# Tuning a nanobody against a DUF1893 protein

A phenylalanine at the end of a helix offers its ring to the binder at this site on the DUF1893 domain-containing protein from Haliovirga abyssi.

Target sequence: MQDTMRILKNNEIIFRSRKKWIYPLFDAEIFIEKFNLNTEEIEIEDKIIGKAAAAFIIKMNVKKIYAHLLSELAKELLEKYNIEYKYDKIVKRINCKTEELFNKEDDVEKIVKILKERVKEN

Starting nanobody: QVQLVESGGGLVQAGGSLRLSCAASGFTFEDSISYWYRQAPGKEREWVAAIDSDTSYTRYADSVKGRFTISRDNAKNTVYLQMNSLKPEDTAVYYCNVLDLGPNPRAKNYWGQGTQVTVSA

Predicted complex (target, then binder):
Amino acid sequence: MQDTMRILKNNEIIFRSRKKWIYPLFDAEIFIEKFNLNTEEIEIEDKIIGKAAAAFIIKMNVKKIYAHLLSELAKELLEKYNIEYKYDKIVKRINCKTEELFNKEDDVEKIVKILKERVKEN
Amino acid sequence: QVQLVESGGGLVQAGGSLRLSCAASGFTFEDSISYWYRQAPGKEREWVAAIDSDTSYTRYADSVKGRFTISRDNAKNTVYLQMNSLKPEDTAVYYCNVLDLGPNPRAKNYWGQGTQVTVSA
Repeated sequence: MQDTMRILKNNEIIFRSRKKWIYPLFDAEIFIEKFNLNTEEIEIEDKIIGKAAAAFIIKMNVKKIYAHLLSELAKELLEKYNIEYKYDKIVKRINCKTEELFNKEDDVEKIVKILKERVKEN
Repeated sequence: QVQLVESGGGLVQAGGSLRLSCAASGFTFEDSISYWYRQAPGKEREWVAAIDSDTSYTRYADSVKGRFTISRDNAKNTVYLQMNSLKPEDTAVYYCNVLDLGPNPRAKNYWGQGTQVTVSA
């Protein structure tokens, strides 16, 4: 299985996940809290970053990301919050329900709240 | 059934060493975070050290840095705490805590029974 998400510090992988979609970022939030990490010293590398994932990363106060695939919706949100980003490929929109749901929503707190509520219900 | 069995506590003189063990069964360590906590009489339980099961990334409370080392042995499903240069203020009940991240997004916490460490002057 390949990693879907990694947390890096000083170019070393300190955490990795093989879970799908948003679930690696829920684990990342736990890891950051439990290890009391300075989020300005880490980078999140993720296979696919859409708008929902970007909002979650911003909420975690992580300042640097590397997306293998980035949506333009995510890019716009990351730029609004001064997040340093890089990517291999960019698309207008990732084909998924959360990208459609948050297409016109820029309130990071609201996006994260809705996302967490949907995960709990399922 | 998940079990955490702690061992290695005891009485030791200041400056001495102890090695605590926490053996786990009933789940795999692959996607887990392991911790040692301690609680001295009349005080709140405090975090001591943490290790990620996959990457072996570690963090320590400032009070134990350079003296304590957390480690694990995946083959034995066991987490260790090597405690060197022990001080009387290290006297506490030490607890193993394992957070199983599992294949789904809901983590489960498991706690050991605790093992007493007493450091005499």

All structures and outcomes here are computed, with each verdict set by a model's rating of the interface rather than an experiment. Numbering is sequential along each chain and follows no antibody scheme.

That phenylalanine, target Phe35, forms a hydrophobic patch with Phe15 and Phe31. The starting nanobody, our first lead, covers it with CDR1 and CDR2, while CDR3 reaches target Lys19 and Tyr23.

## Variant 1

Q: How does D52F/Y57F/N104G compare with the start?

A: It comes out ahead in the prediction and becomes the current lead. Binder Phe52 keeps the aspartate's contacts with target Phe15 and Phe31 and adds Phe35, while Phe57 packs as the tyrosine did. Binder Gly104 gains a backbone hydrogen bond to target Lys19. Replacing a charge amid aromatic rings plausibly helps, but no mutation is isolated.

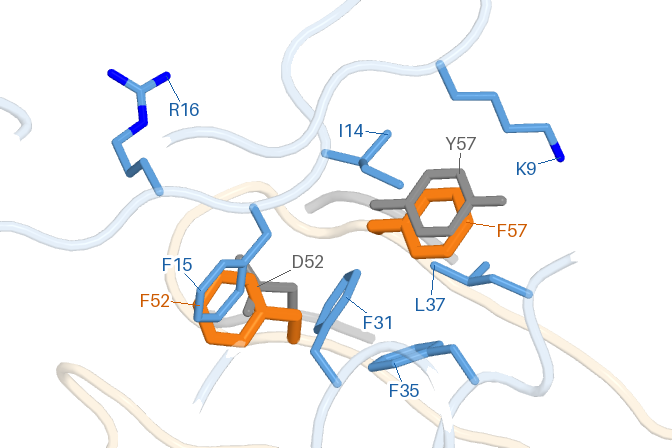
Y57F and D52F near target Phe15, Phe31 and Phe35, with old side chains gray, new ones orange and target residues blue. The close-ups each come from a single predicted structure, whose polar contacts are dashed; the text counts only contacts that most of the models share.

## Variant 2

Q: What does S34M/F57Y/P105G do?

A: It is predicted to bind far worse and is dropped. The model cannot place it reliably. In the current lead, binder Pro105 rests on target Tyr23 and Val119, so glycine may cost packing and rigidity, though the other mutations could contribute.

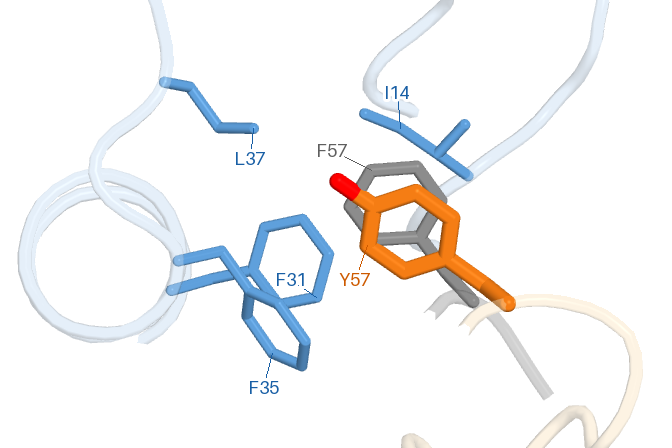
F57Y, laid onto the earlier design's pose, near target Ile14, Phe31, Phe35 and Leu37.

## Variant 3

Q: How does F57Y/L101F/N109E fare?

A: It is superior by the score and is kept. Binder Tyr57 retains its packing and adds a hydrogen bond to target Lys9. Binder Phe101, like the leucine, meets target Phe15, Asp27 and Ile30, while Glu109 makes no stable contact. Their separate shares are unknown.

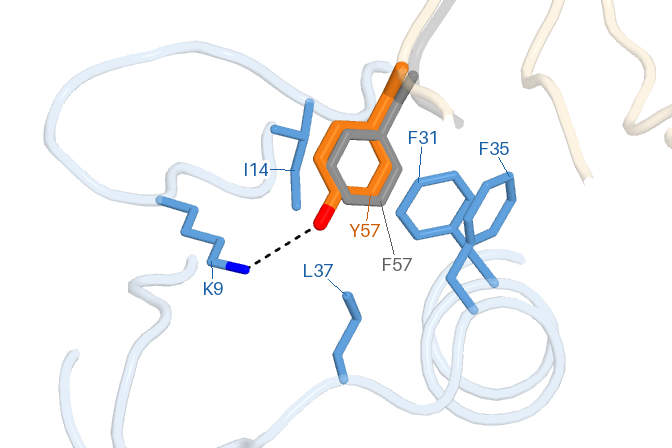
F57Y beside target Lys9, Ile14, Phe31 and Phe35.

## Variant 4

Q: What follows from I33L/F52Y/T55M?

A: It falls far behind in the prediction. Binder residue 33 loses target Lys34, and residue 52 leaves Phe35 while gaining a hydrogen bond to the Arg16 backbone. Binder Met55 lacks the hydroxyl that bonded to the backbone of target Ile14, and binder Asp54 loses its salt bridge to Arg16. Disrupted pairing along this strand may explain the drop.

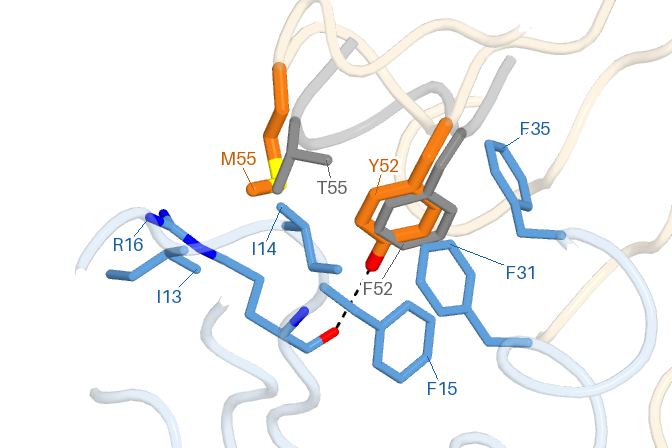
F52Y and T55M near target Ile13, Ile14, Phe15 and Arg16.

## Variant 5

Q: Where does Y35W/F52V/R59L land?

A: It is about level by the score, so the current lead stays. Binder Trp35 adds contact with target Phe35, the smaller Val52 loses target Phe15, and Leu59 gives up arginine's hydrogen bond to the target backbone. Gains and losses may cancel.

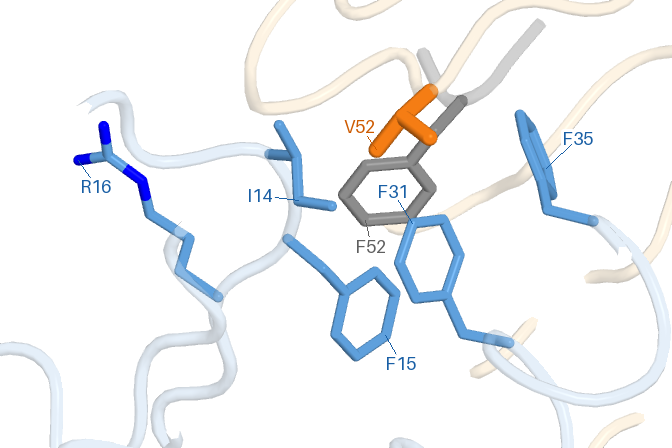
F52V facing target Phe15, Phe31 and Phe35.

## Variant 6

Q: What is the effect of Y57E?

A: Predicted binding is far worse, with no dependable pose. Binder Tyr57 lay against target Ile14, Phe31, Phe35 and Leu37 and bonded to Lys9. A carboxylate probably suits that largely greasy surface poorly, despite the nearby lysine.

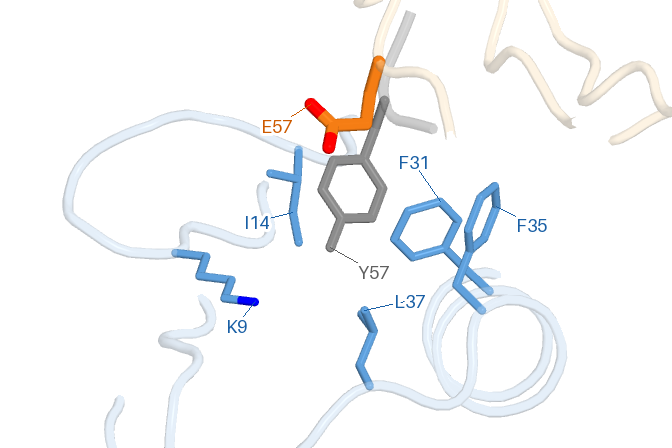
Y57E near target Lys9, Ile14, Phe31, Phe35 and Leu37.

## Variant 7

Q: What is the effect of S56G?

A: It comes out far ahead in the prediction and is carried forward. Neither serine nor glycine here holds a contact with the target, so contacts do not explain the gain. Glycine may let CDR2 turn more comfortably between binder Thr55 and Tyr57.

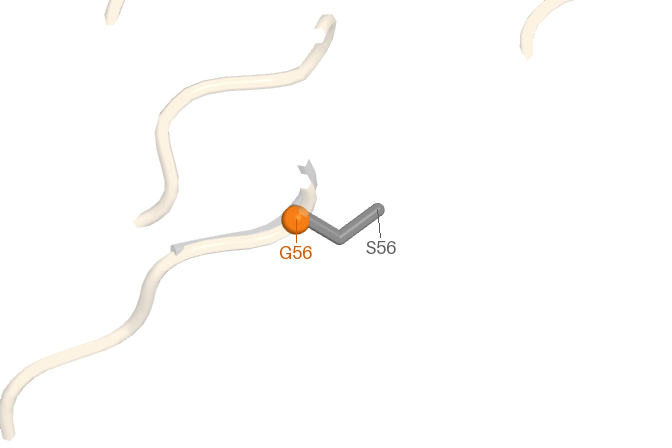
S56G, with no target residue close enough to draw.

## Variant 8

Q: How does R59W/F101L/G104Q compare with the current lead?

A: It is inferior by the score. Binder Trp59 still touches target Phe35 but loses the hydrogen bond to its backbone. Binder Leu101 loses target Asp27 and Ile30, and Gln104 lacks glycine's backbone bond to target Lys19. Any of these losses could matter.

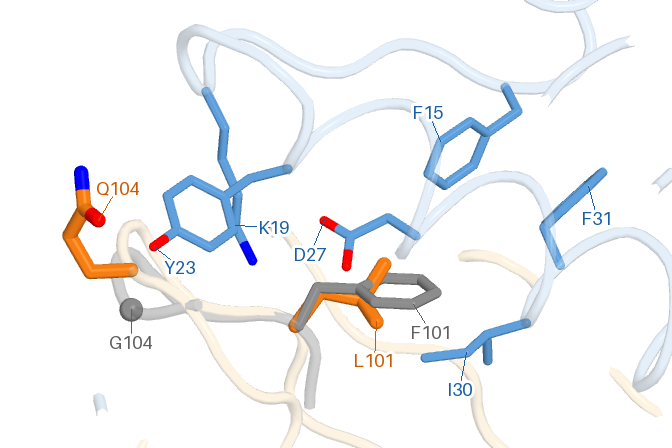
F101L and G104Q near target Phe15, Lys19, Asp27 and Ile30.

## Variant 9

Q: What happens with I33V/A50L/P105A?

A: It is predicted to bind far worse, and its placement is uncertain. Binder Ile33 and Ala50 both sat against target Phe35, and Pro105 against target Tyr23. Resizing these side chains together may spoil a close fit.

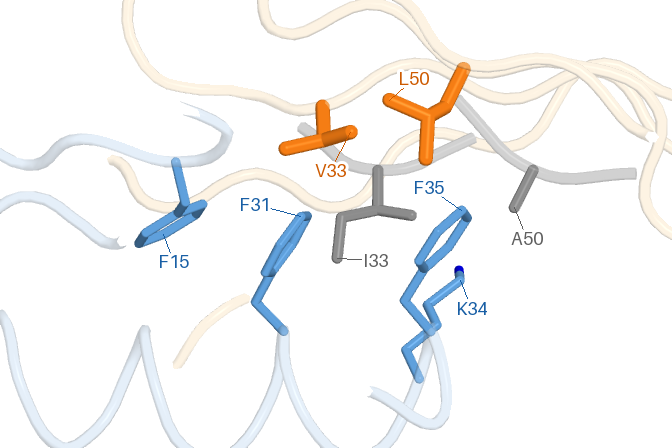
I33V and A50L beside target Phe31, Lys34 and Phe35.

## Variant 10

Q: How does A50Y/R59K/F101Y fare?

A: It trails far behind in the prediction, without a trustworthy complex to inspect. Tyrosine may be too bulky where binder Ala50 met target Phe35. However, binder Arg59 also touched that residue and Phe101 lay on target Phe15, so the cause is unresolved.

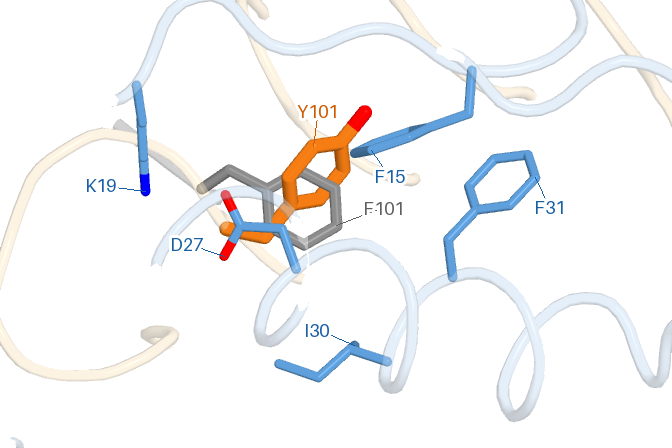
F101Y, laid onto the earlier design's pose, near target Phe15, Asp27 and Ile30.

## Variant 11

Q: What does S53V/D100I/A107S do?

A: It is predicted to bind better and becomes the current lead. Binder positions 53 and 100 still lack stable contacts, and 107 still only grazes target Ile30. Elsewhere, binder Pro105 gains target Phe26 and Val119, while Phe101 loses its backbone bond to target Lys19. The benefit may be indirect, through a shift in CDR3.

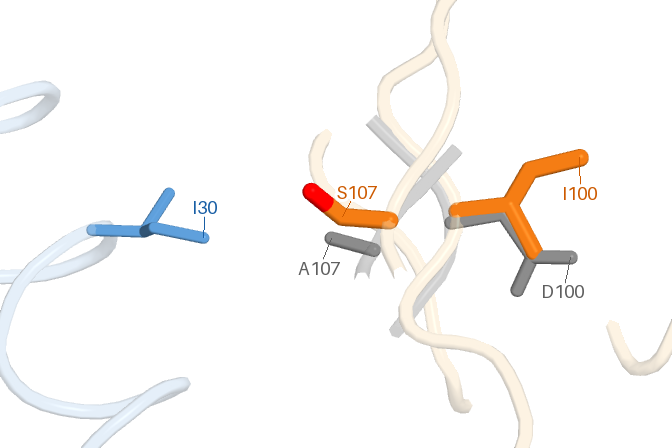
A107S and D100I with target Ile30.

## Variant 12

Q: Where does Y35F/A50N/R59T land?

A: By the score it is far inferior, and no reliable pose emerges. Binder Tyr35, Ala50 and Arg59 together covered target Lys34, Phe35 and Asn36. A polar asparagine against the target's ring, or threonine's shorter reach, could be responsible.

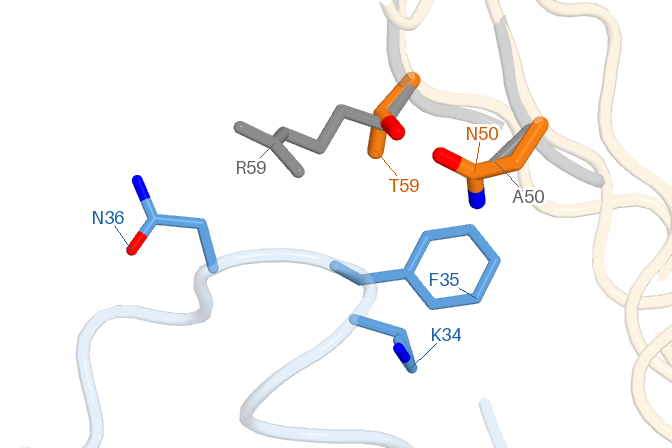
R59T and A50N, laid onto the earlier design's pose, near target Lys34, Phe35 and Asn36.

## Variant 13

Q: What follows from S107D?

A: It comes out behind in the prediction. Both side chains merely brush target Ile30, so the contacts offer no explanation. A negative charge may be less welcome near that hydrophobic residue.

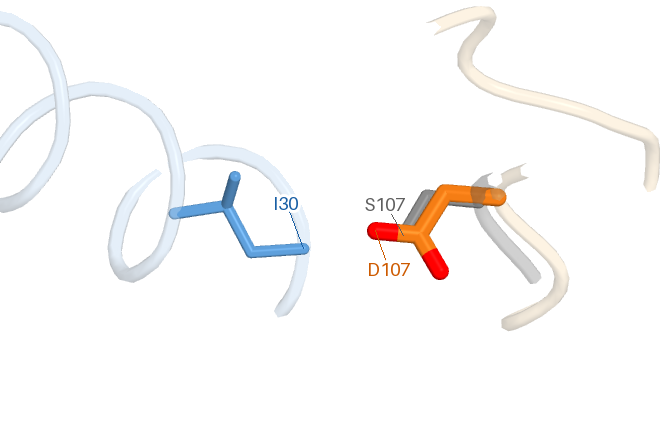
S107D beside target Ile30.

## Variant 14

Q: How does I33W/F52Y/T58M fare?

A: It is predicted to bind far worse. Binder Trp33 adds target Phe15 and Ile30 to the isoleucine's contacts, Tyr52 bonds to the backbone of target Arg16, and residue 58 loses a faint touch on target Phe35. Wider contact need not mean better fit, and the tryptophan may crowd the patch.

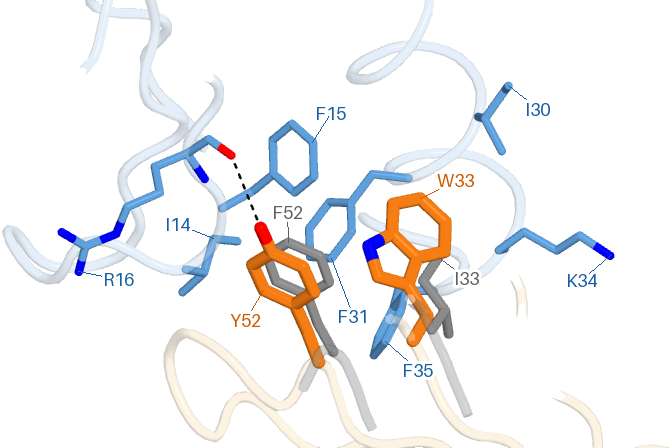
F52Y and I33W near target Phe15, Arg16, Ile30, Phe31 and Phe35.

## Variant 15

Q: What happens with I51R/R59Y/G104T?

A: The prediction puts it far behind and settles on no clear pose. Binder Ile51 hardly met the target, so arginine there may disturb the nanobody's own packing. The other mutations put at risk contacts with target Phe35, Asn36 and Lys19.

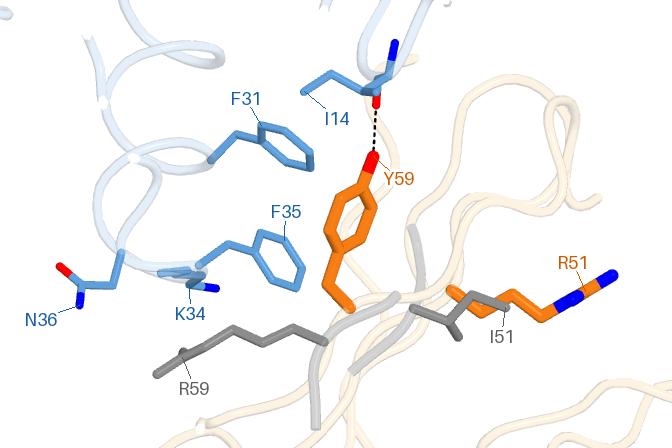
R59Y and I51R near target Lys34, Phe35 and Asn36.

## Variant 16

Q: What does I51L/D54G/Y57K do?

A: It is far inferior by the score. Binder Gly54 forfeits the salt bridge to target Arg16. Binder Lys57 forms one with target Glu12 but leaves Phe31, Phe35 and Leu37, probably a poor trade. Binder residue 51 stays marginal to the interface.

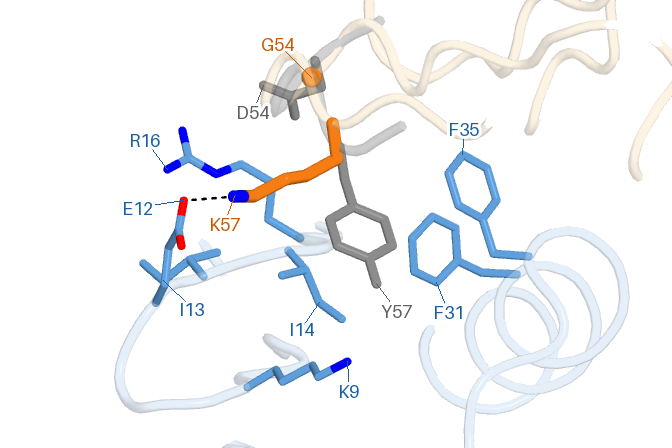
Y57K and D54G near target Glu12, Arg16, Phe31 and Phe35.

## Variant 17

Q: What is the effect of F52Y?

A: Predicted binding is about unchanged, and the current lead stays. The ring keeps target Phe15, Phe31 and Phe35, and the hydroxyl bonds to the Arg16 backbone, perhaps just repaying the cost of leaving water. This suggests that the drops in variants 4 and 14 involve their other mutations.

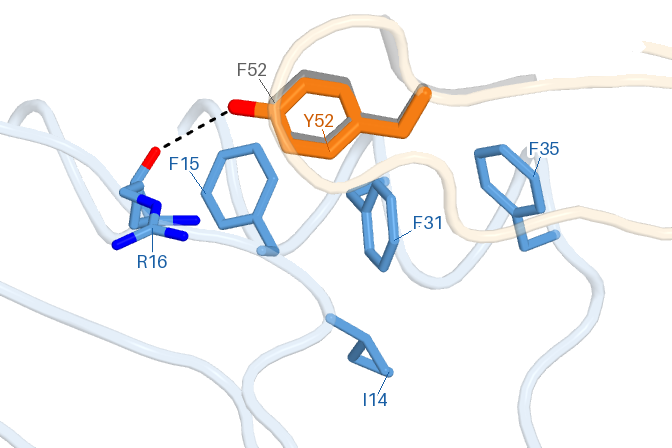
F52Y beside target Phe15, Arg16, Phe31 and Phe35.

## The final design and what the predictions favor

Variant 11 is the best overall and is predicted to bind far better than the start. It carries D52F/S53V/S56G/D100I/L101F/N104G/A107S/N109E, and its interface is modelled with confidence.

Final sequence: QVQLVESGGGLVQAGGSLRLSCAASGFTFEDSISYWYRQAPGKEREWVAAIFVDTGYTRYADSVKGRFTISRDNAKNTVYLQMNSLKPEDTAVYYCNVLIFGPGPRSKEYWGQGTQVTVSA

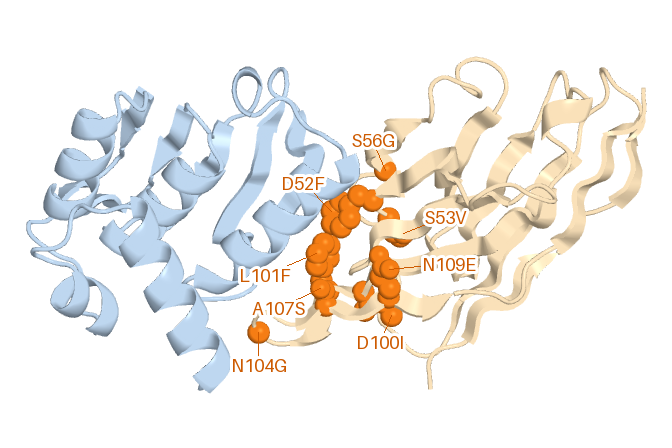
The final complex, with the target pale blue, the binder pale orange and side chains that differ from the start as orange spheres.

The predictions favor hydrophobic cover for target Phe15, Phe31 and Phe35, supplied by binder Ile33, a small Ala50 and aromatic rings at 52, 57 and 101. Either phenylalanine or tyrosine serves at 52. Binder Arg59 lies over target Phe35 and Asn36, and Pro105 extends the packing to target Tyr23, Phe26 and Val119.

Polar pairs line the rim: binder Asp54 with target Arg16, Thr55 with the backbone of target Ile14, Gly102 and Gly104 with target Lys19, and Glu109 with target Lys34. Glycine at binder position 56 gives the clearest single gain despite making no stable contact.

The predictions argue against a charged replacement for binder Tyr57 and against aspartate at 107. They also disfavor every variant that alters binder Ile33, Ala50 or Pro105, although those mutations always come with others, so that evidence is less direct.